Designing a minibinder against Shewanella FliT

A phenylalanine sits near one end of a long, mostly helical site on FliT, the Shewanella flagellar chaperone for FliD, with a leucine and an arginine for neighbours. Our 92-residue minibinder lays its first helix along this site, with a little help from its second. The structures and outcomes here all come from computation, and no affinity has been measured.

The target sequence is: MHHSQINTQNVVSTLDSLNEQMNEIIRQVTTLSIDNENIDFLVLKLQEFVGQRQLLLEALVADEQFVDRDYLQLQFSLTQACTEKANVFLLDRQALLHAGSNSQRHINVYKSIDANR

The starting binder is: MEEREENVILSIAKLRYQLAVQQFAFLRIEGPGSDEYIEFEKELNELYGEFLDIKEEIKGVDDPEEKKEILEEIQEVLEELLEIQEEVKEER

In silico complex, binder last:
């Protein structure tokens, strides 16, 4: 009981820190130019943080002493928000790659993004 | 430059896949809400299609070993997405 409560507080604190770091990375990916060299690294960091988040959420759900449904619902909402951003990132990049392909080049394997429309 | 762009697209698609796994885990905790499962199933179908599009783009990779590794990775994700889609239908 007592030990379980302390572990839960550590998990929540770590989740809150991860969420803040993920939000900052999402902001950077959203605002950086599409050809910025750091975007690859930032997306890989997001993948790493989502994996860590998964383990922590599983720990909260498995803890029968954890009853804060509002916190779990917040976490689900944050997952959905991140999913929407990632979807936008993916579609924007594929659309630009498509536009570049149509503009004047035959692209077999690797497509370049031409920001000019 | 083109290689970088394909890597970024694949990385973002993998991120979406990880997030879909996370969403599914939460939906199982909440129990079946038909509207929520319908929306999630729609997201899964869209993600599956995105991986099919990436698969077509990768077919042109010149290096046979690199192409094989990427295609195998995509195929594993596609198979896992199908399993999740089946579980979503059974949970309804």
């Amino acid at each position: 009981m007592h030990h379980s409560q302390i572990n839960t507080q550590n998990v929540v604190s770590t989740l809150d820190s991860l969420n803040e770091q993920m939000n900052e990375i999402i902001r950077q990916v959203t605002t950086l130019s599409i050809d910025n060299e750091n975007i690859d690294f930032l997306v890989l960091k997001l993948q790493e943080f989502v994996g860590q988040r998964q383990l922590l959420l599983e720990a909260l759900v498995a803890d029968e002493q954890f009853v804060d449904r509002d916190y779990l619902q917040l976490q689900f909402s944050l997952t959905q928000a991140c999913t929407e951003k990632a979807n936008v990132f993916l579609l924007d990049r594929q659309a630009l790659l498509h536009a570049g392909s149509n503009s004047q080049r035959h692209i077999n394997v690797y497509k370049s993004i031409d920001a000019n429309r | 430059m083109e290689e970088r762009e394909e890597n970024v697209i694949l990385s973002i698609a993998k991120l979406r896949y990880q997030l879909a796994v996370q969403q599914f885990a939460f939906l199982r905790i909440e129990g079946p809400g038909s509207d929520e499962y319908i929306e999630f199933e729609k997201e899964l179908n869209e993600l599956y299609g995105e991986f099919l599009d990436i698969k077509e783009e990768i077919k042109g990779v010149d290096d046979p070993e690199e192409k094989k590794e990427i295609l195998e990775e995509i195929q594993e994700v596609l198979e896992e997405l199908l399993e999740i889609q089946e579980e979503v239908k059974e949970e309804r």

Mutations are always in the binder. Each mutant is compared with its parent, the best design up to that point.

Problem: What is the predicted effect of K14R, L15Q and E57Q on binding?

Solution: Strongly unfavourable. The mutant cannot be placed on the target with confidence. In the parent, L15 nestles against target L46, Q47, V50 and A86, K14 grazes target Q47, and E57, on the second helix, meets target L97. A polar glutamine in L15's largely greasy spot is a plausible culprit, though it is not tested alone.

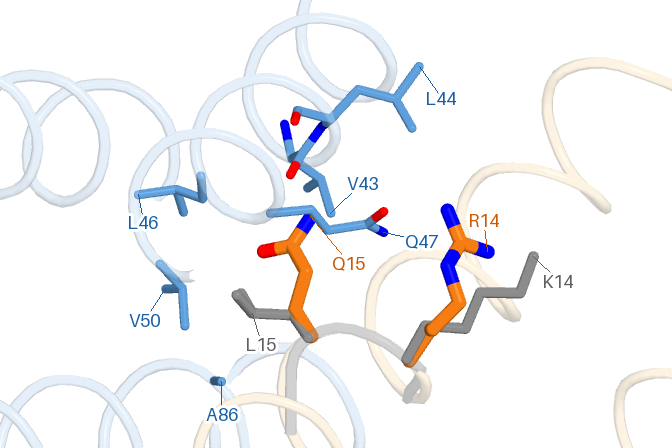
L15Q and K14R, overlaid on the parent's pose near target L46, Q47 and V50, with old side chains gray, new ones orange and target residues blue. The close-ups each come from a single predicted structure, whose polar contacts are dashed; the discussion ignores those that don't recur across predictions.

Problem: Would the binder be expected to bind better or worse after E3D, V8I and S11T?

Solution: Better, the prediction says. T11 lies against target V43, L44 and Q47, where serine had V43 and a backbone hydrogen bond to Q47. I8 keeps valine's partners, target D40 and R93, and position 3 stays off the interface. The added carbon at 8 and 11 may fill the interface more snugly. This mutant becomes the parent.

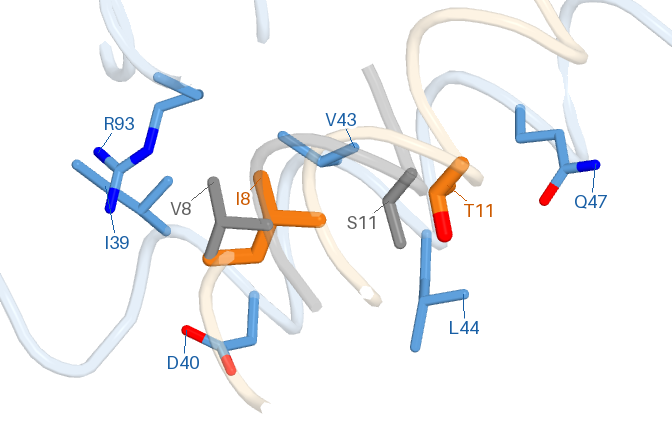
S11T and V8I beside target D40, V43, L44, Q47 and R93.

Problem: If I introduce I12A, L19M and E30D, does predicted binding go down?

Solution: Yes, it drops sharply, and the binder docks differently. I12 leaves target V43, A86, F89 and L90, and its replacement lands by V61. M19 moves from the target's V50, T79, C82 and T83 to Q54, L57 and E58, while D30 trades a salt bridge with target R69 for a hydrogen bond to Q47. Alanine may be too small to anchor position 12.

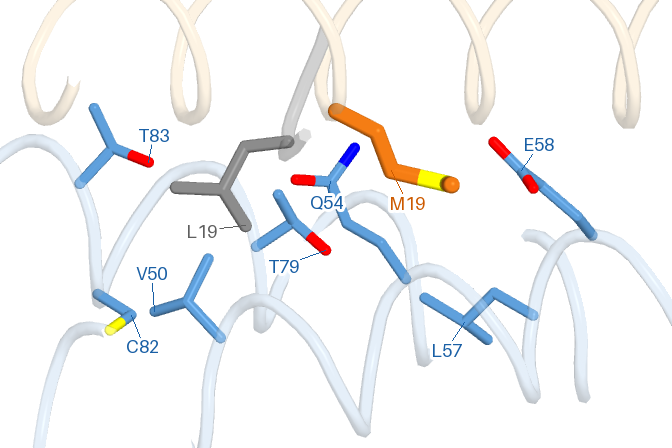
L19M with target V50, Q54, L57, E58, T79, C82 and T83.

Problem: Should the mutant with I9L, F26H and L27A bind worse than the parent?

Solution: Yes, it is predicted to be much worse, and its pose changes. I9 fits among target L90, R93, Q94 and L97, whereas leucine only brushes L90. H26 loses phenylalanine's hold on target L72 and F76, and A27 gives up a light touch on F76. Loosening hydrophobic contacts at both ends probably lets the helix move.

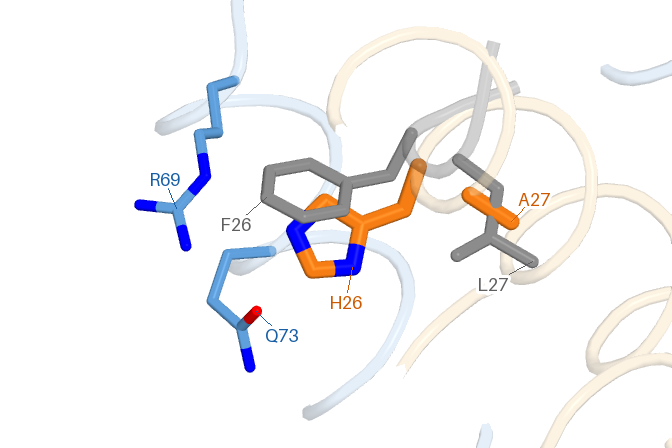
F26H and L27A near target R69 and Q73, with the parent overlaid on the new pose.

Problem: Does the mutant with Q22N and E30Q gain or lose predicted affinity?

Solution: It loses a great deal. Q22 hydrogen bonds to target R53 and the backbone of V50, and leans on Q54 and L57. Asparagine, one carbon shorter, keeps only Q54, apparently lacking the reach. Q30 also gives up the salt bridge to target R69 with little in return.

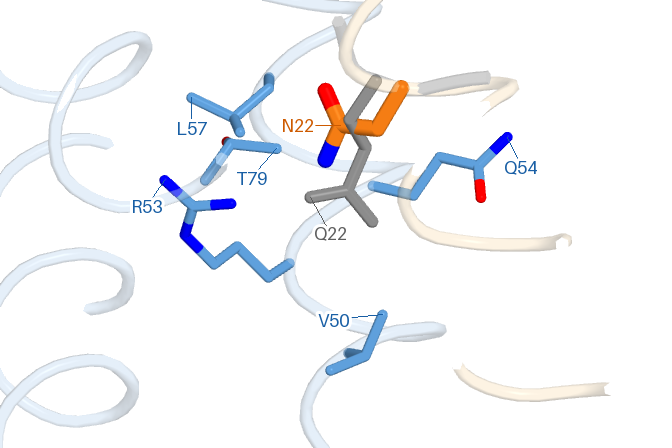
Q22N among target V50, R53, Q54, L57 and T79.

Problem: How do R16N and E30Y affect modelled binding?

Solution: It suffers badly. R16 stretches across target A86 and hydrogen bonds to N87, while the shorter asparagine hardly reaches either. Y30 exchanges the salt bridge to target R69 for contact with L72. Either loss could matter.

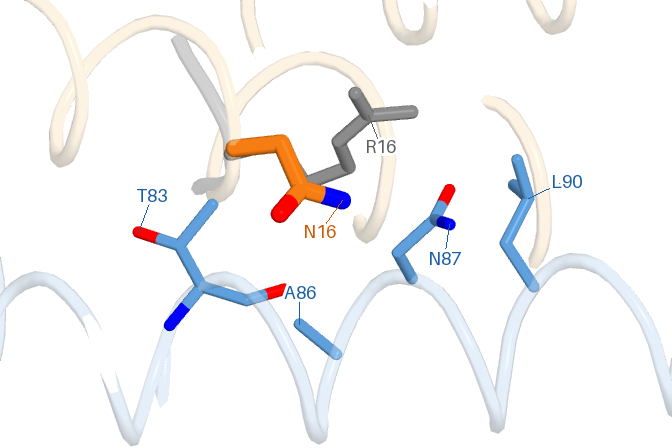
R16N opposite target T83, A86, N87 and L90.

Problem: Is binding predicted to be better or worse after E5L, I9A and E30A?

Solution: Far worse, and the pose shifts. L5 and A30 find no lasting partners, so the salt bridges to target R93 and R69 both vanish. A9 only skims target Q94 and L97. The helix seems to lose both charge pairing and hydrophobic bulk with nothing to replace them.

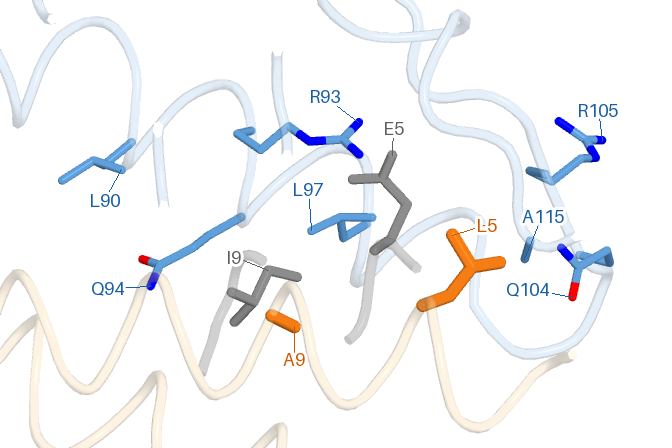
I9A and E5L near target L90, R93, Q94 and L97.

Problem: If I make Q18N, V21K and F26D, does computed binding fall?

Solution: Yes, steeply, and no reliable complex emerges. In the parent, Q18 rests on target V50, V21 on Q54, and F26 on L72 and F76. Aspartate looks a poor match for those last two oily side chains, but without a trustworthy pose that remains a guess.

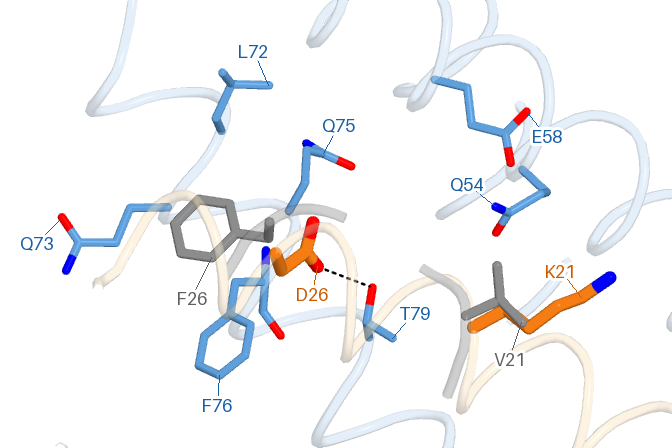
F26D and V21K with target Q54, E58, L72 and F76.

Problem: Should we expect K14W with E57R to bind worse than the parent?

Solution: Yes, it is predicted to be far worse. W14 makes less contact with target Q47 than lysine does, despite its size. R57 drops glutamate's hydrogen bonds to target Q94 and H98 and its contact with L97. Binder I12 also slips off target V43, so the disturbance may spread to the hydrophobic centre.

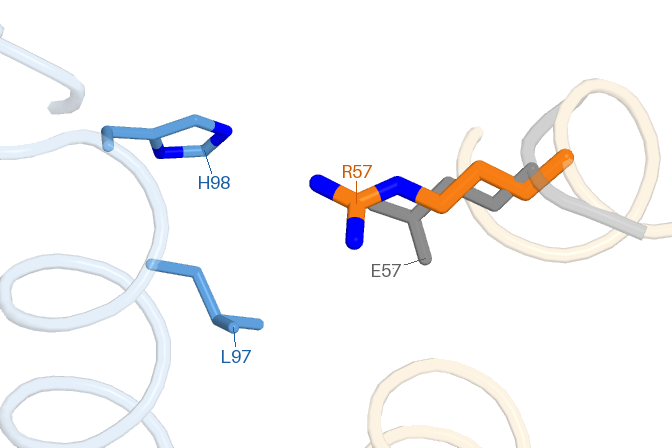
E57R near target L97 and H98, with the parent overlaid on the new pose.

Problem: Is affinity expected to rise or fall with K14F, L27R and E30Y?

Solution: It falls a long way in the prediction, which yields no dependable pose. The mutations replace the side chains that meet target Q47, F76 and R69, respectively. Putting arginine at 27 while removing the acid at 30 might repel target R69, but there are no contacts to check this against.

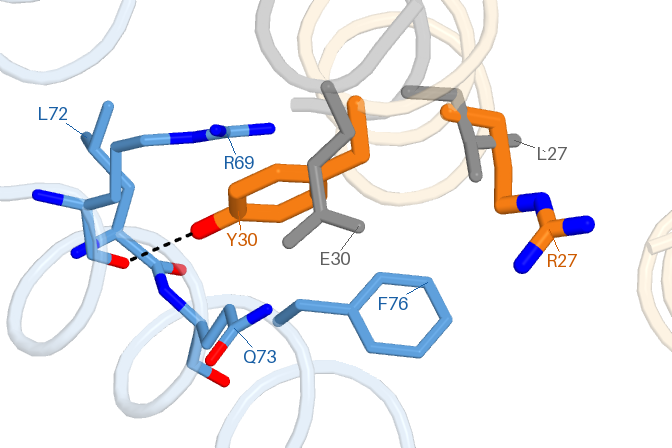
E30Y and L27R with target R69, L72, Q73 and F76.

Problem: Characterise the predicted effect of Q22H and E57K.

Solution: Very unfavourable. H22 sits against target L57, Q75 and F76, without glutamine's hydrogen bonds to V50 and R53. K57 lets go of target Q94, L97 and H98. Both charge reversals at binder position 57 now accompany large losses, though neither is tested alone.

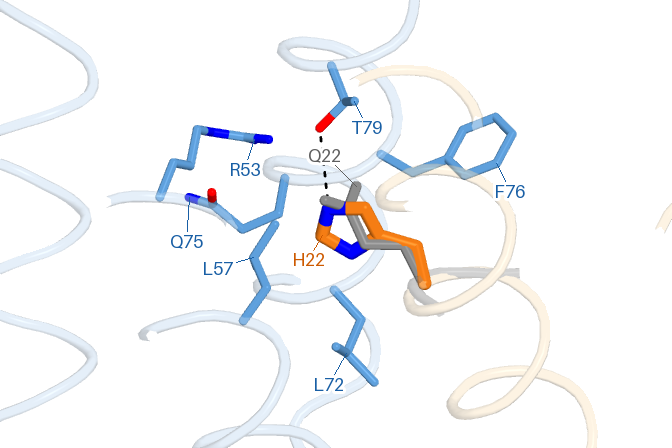
Q22H near target R53, L57, Q75 and F76, with the parent overlaid on the new pose.

Problem: Would I9Y and T11S make modelled binding better or worse?

Solution: Much worse. Y9 keeps isoleucine's partners and adds a hydrogen bond to target Q94, so its contacts do not explain the drop. S11 loses target L44 and only grazes V43 and Q47. That fits a useful role for threonine's methyl group, although tyrosine's bulk may also carry a cost.

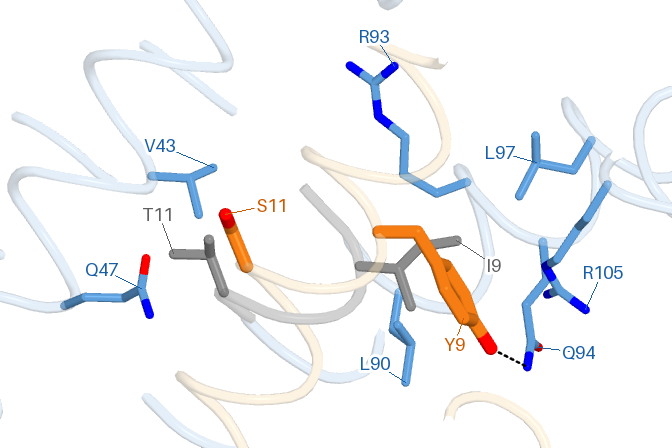
I9Y and T11S with target V43, Q47, L90, R93, Q94 and L97.

Problem: If I introduce E5P, I8K and R16T, is binding expected to weaken?

Solution: Yes, predicted binding drops heavily. P5 loses the salt bridge to target R93, and T16 the hydrogen bond to N87. K8 pairs with target D40 but brings a positive charge close to R93, and binder R4 loses its own bridge to D40. The new ion pair appears merely to displace an old one.

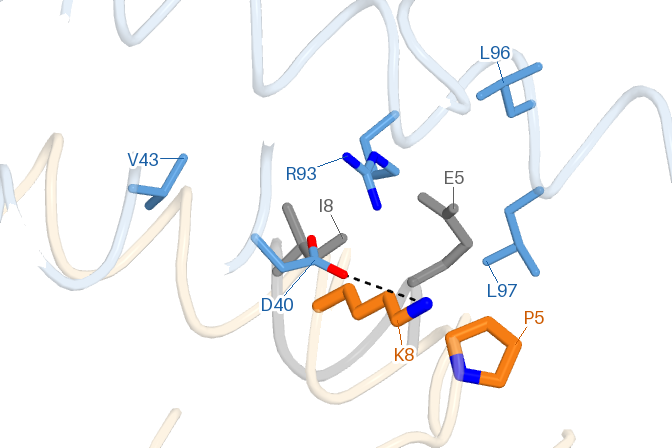
I8K and E5P near target D40, V43, R93, L96 and L97.

Problem: Should the mutant with E30W and E57N bind worse than the parent?

Solution: No, it is predicted to bind about the same. W30 gives up the salt bridge but spreads over target R69, L72, Q73 and F76, while N57 loses hold of the target. A gain may offset a loss, or neither may matter much. Either way, both glutamates can be replaced, though the parent stays.

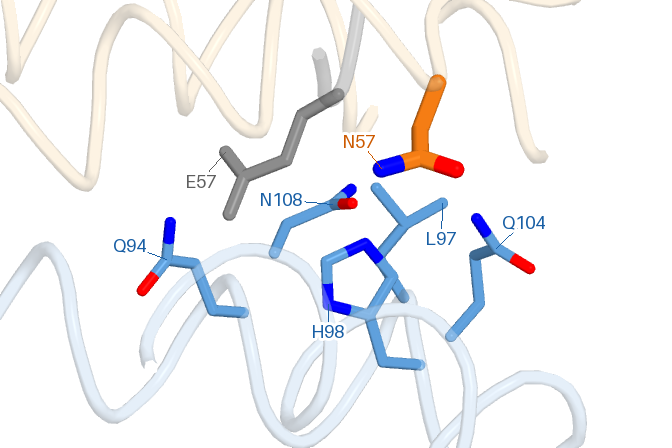
E57N near target Q94, L97 and H98.

Problem: Does the mutant with A13L and E30L gain or lose computed affinity?

Solution: It gains. L13 reaches target L90, where alanine had no steady contact. L30 settles against target R69, L72, Q73 and F76, and its backbone hydrogen bonds to R69. The added hydrophobic contact seems to outweigh the lost salt bridge, though the two leucines cannot be credited separately. Both carry forward into the new parent.

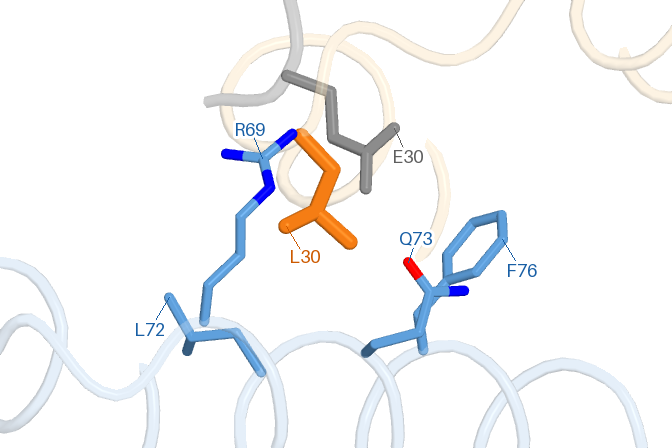
E30L with target R69, L72, Q73 and F76.

Problem: What do E5A, L30E and E50Y do to predicted binding?

Solution: It suffers greatly. E30 recovers the salt bridge to target R69 but surrenders leucine's broader contact. A5 loses the bridge to target R93, and Y50, on the second helix, still meets target L90 but no longer hydrogen bonds to Q94. Binder R4 also releases target N36 and D40, suggesting that the start of the helix loosens.

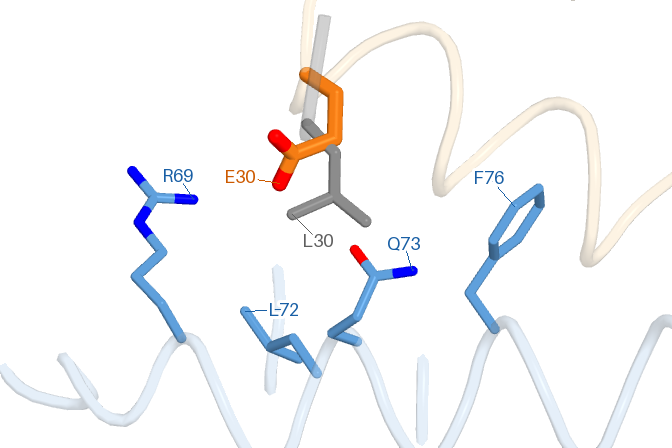
L30E with target R69, L72, Q73 and F76.

Problem: Would the binder be expected to do better or worse after I9D, Q22V and F26L?

Solution: Considerably worse, by the prediction. D9 forms a salt bridge with target R93, but binder E5 loses its own. V22 stays against target Q54 and L57, yet its side chain cannot hydrogen bond. L26 keeps target Q75 and F76, so positions 9 and 22 look the likelier causes.

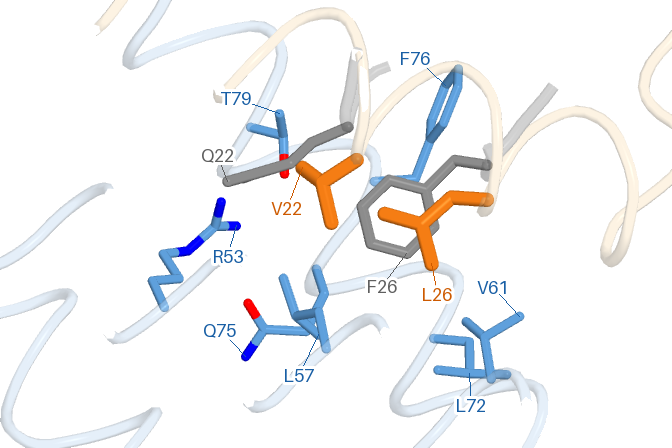
Q22V and F26L near target R53, L57, L72, Q75 and F76.

Problem: If I make Q22H and Q23A, does predicted binding go down?

Solution: No, it holds about steady, and the parent is kept. This time H22 hydrogen bonds to target R53 and Q54 and lies against V50 and L57. A23 retains target F76 while losing T79. Histidine's earlier poor showing may therefore reflect its surroundings or the accompanying E57K.

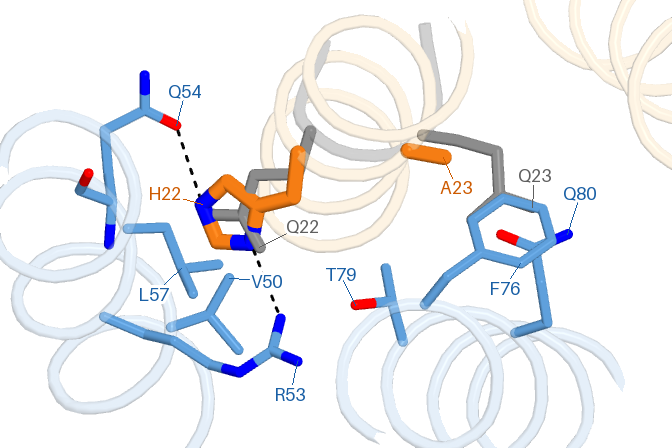
Q22H and Q23A with target V50, R53, Q54, L57, F76 and T79.

Problem: Should the mutant with L15Q, Q18E and Q22D bind worse than the parent?

Solution: Yes, it is predicted to be far worse, despite new polar contacts. Q15 hydrogen bonds to the backbone of target V43, E18 hydrogen bonds to Q54, and D22 forms a salt bridge with R53. Stripping water from these groups may cost more than the bonds repay. Binder T11 and I12 also lose target L44 and A86, respectively.

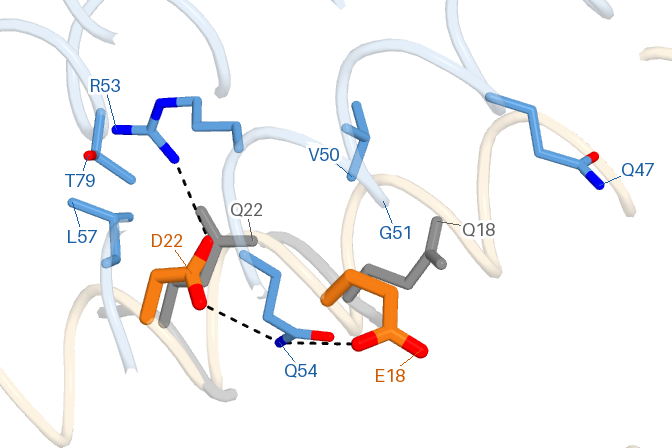
Q22D and Q18E among target Q47, V50, R53, Q54 and L57.

The best design overall carries E3D, V8I, S11T, A13L and E30L. It has a confidently modelled interface and is predicted to bind far better than the start.

Its sequence is: MEDREENIILTILKLRYQLAVQQFAFLRILGPGSDEYIEFEKELNELYGEFLDIKEEIKGVDDPEEKKEILEEIQEVLEELLEIQEEVKEER

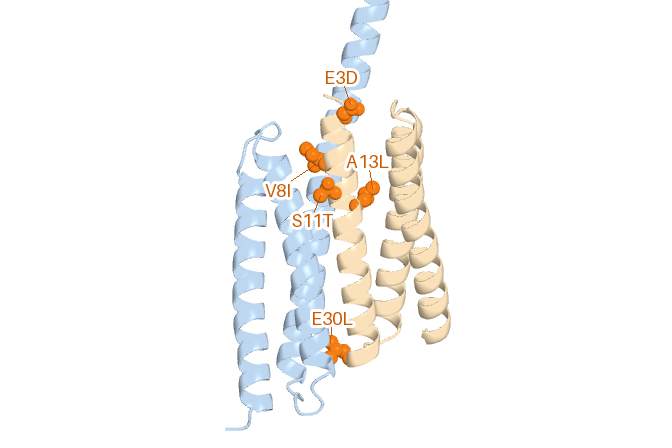
The final complex, with the target pale blue, the binder pale orange and side chains that differ from the start as orange spheres.

What does FliT want from a binder? Since mutations always come in groups, each preference is an inference. The predictions favor a continuous hydrophobic stripe along the first helix: I8 and T11 toward target D40 and V43, then I9, I12 and L13 around target L90, and L15 and L19 by target L46 and V50. At the far end, they favor F26 and L30 against target F76, with tryptophan apparently tolerated at 30.

They also favor a few well-placed polar side chains: R4 for target D40, E5 for target R93, the long R16 for target N87, and glutamine, or sometimes histidine, at 22 for target R53 and Q54. They argue against shrinking positions 9, 12, 16 or 22, putting polar or charged groups into the hydrophobic stripe, and placing a positive charge at binder position 57. On this target, a new salt bridge alone is little reason to expect tighter binding.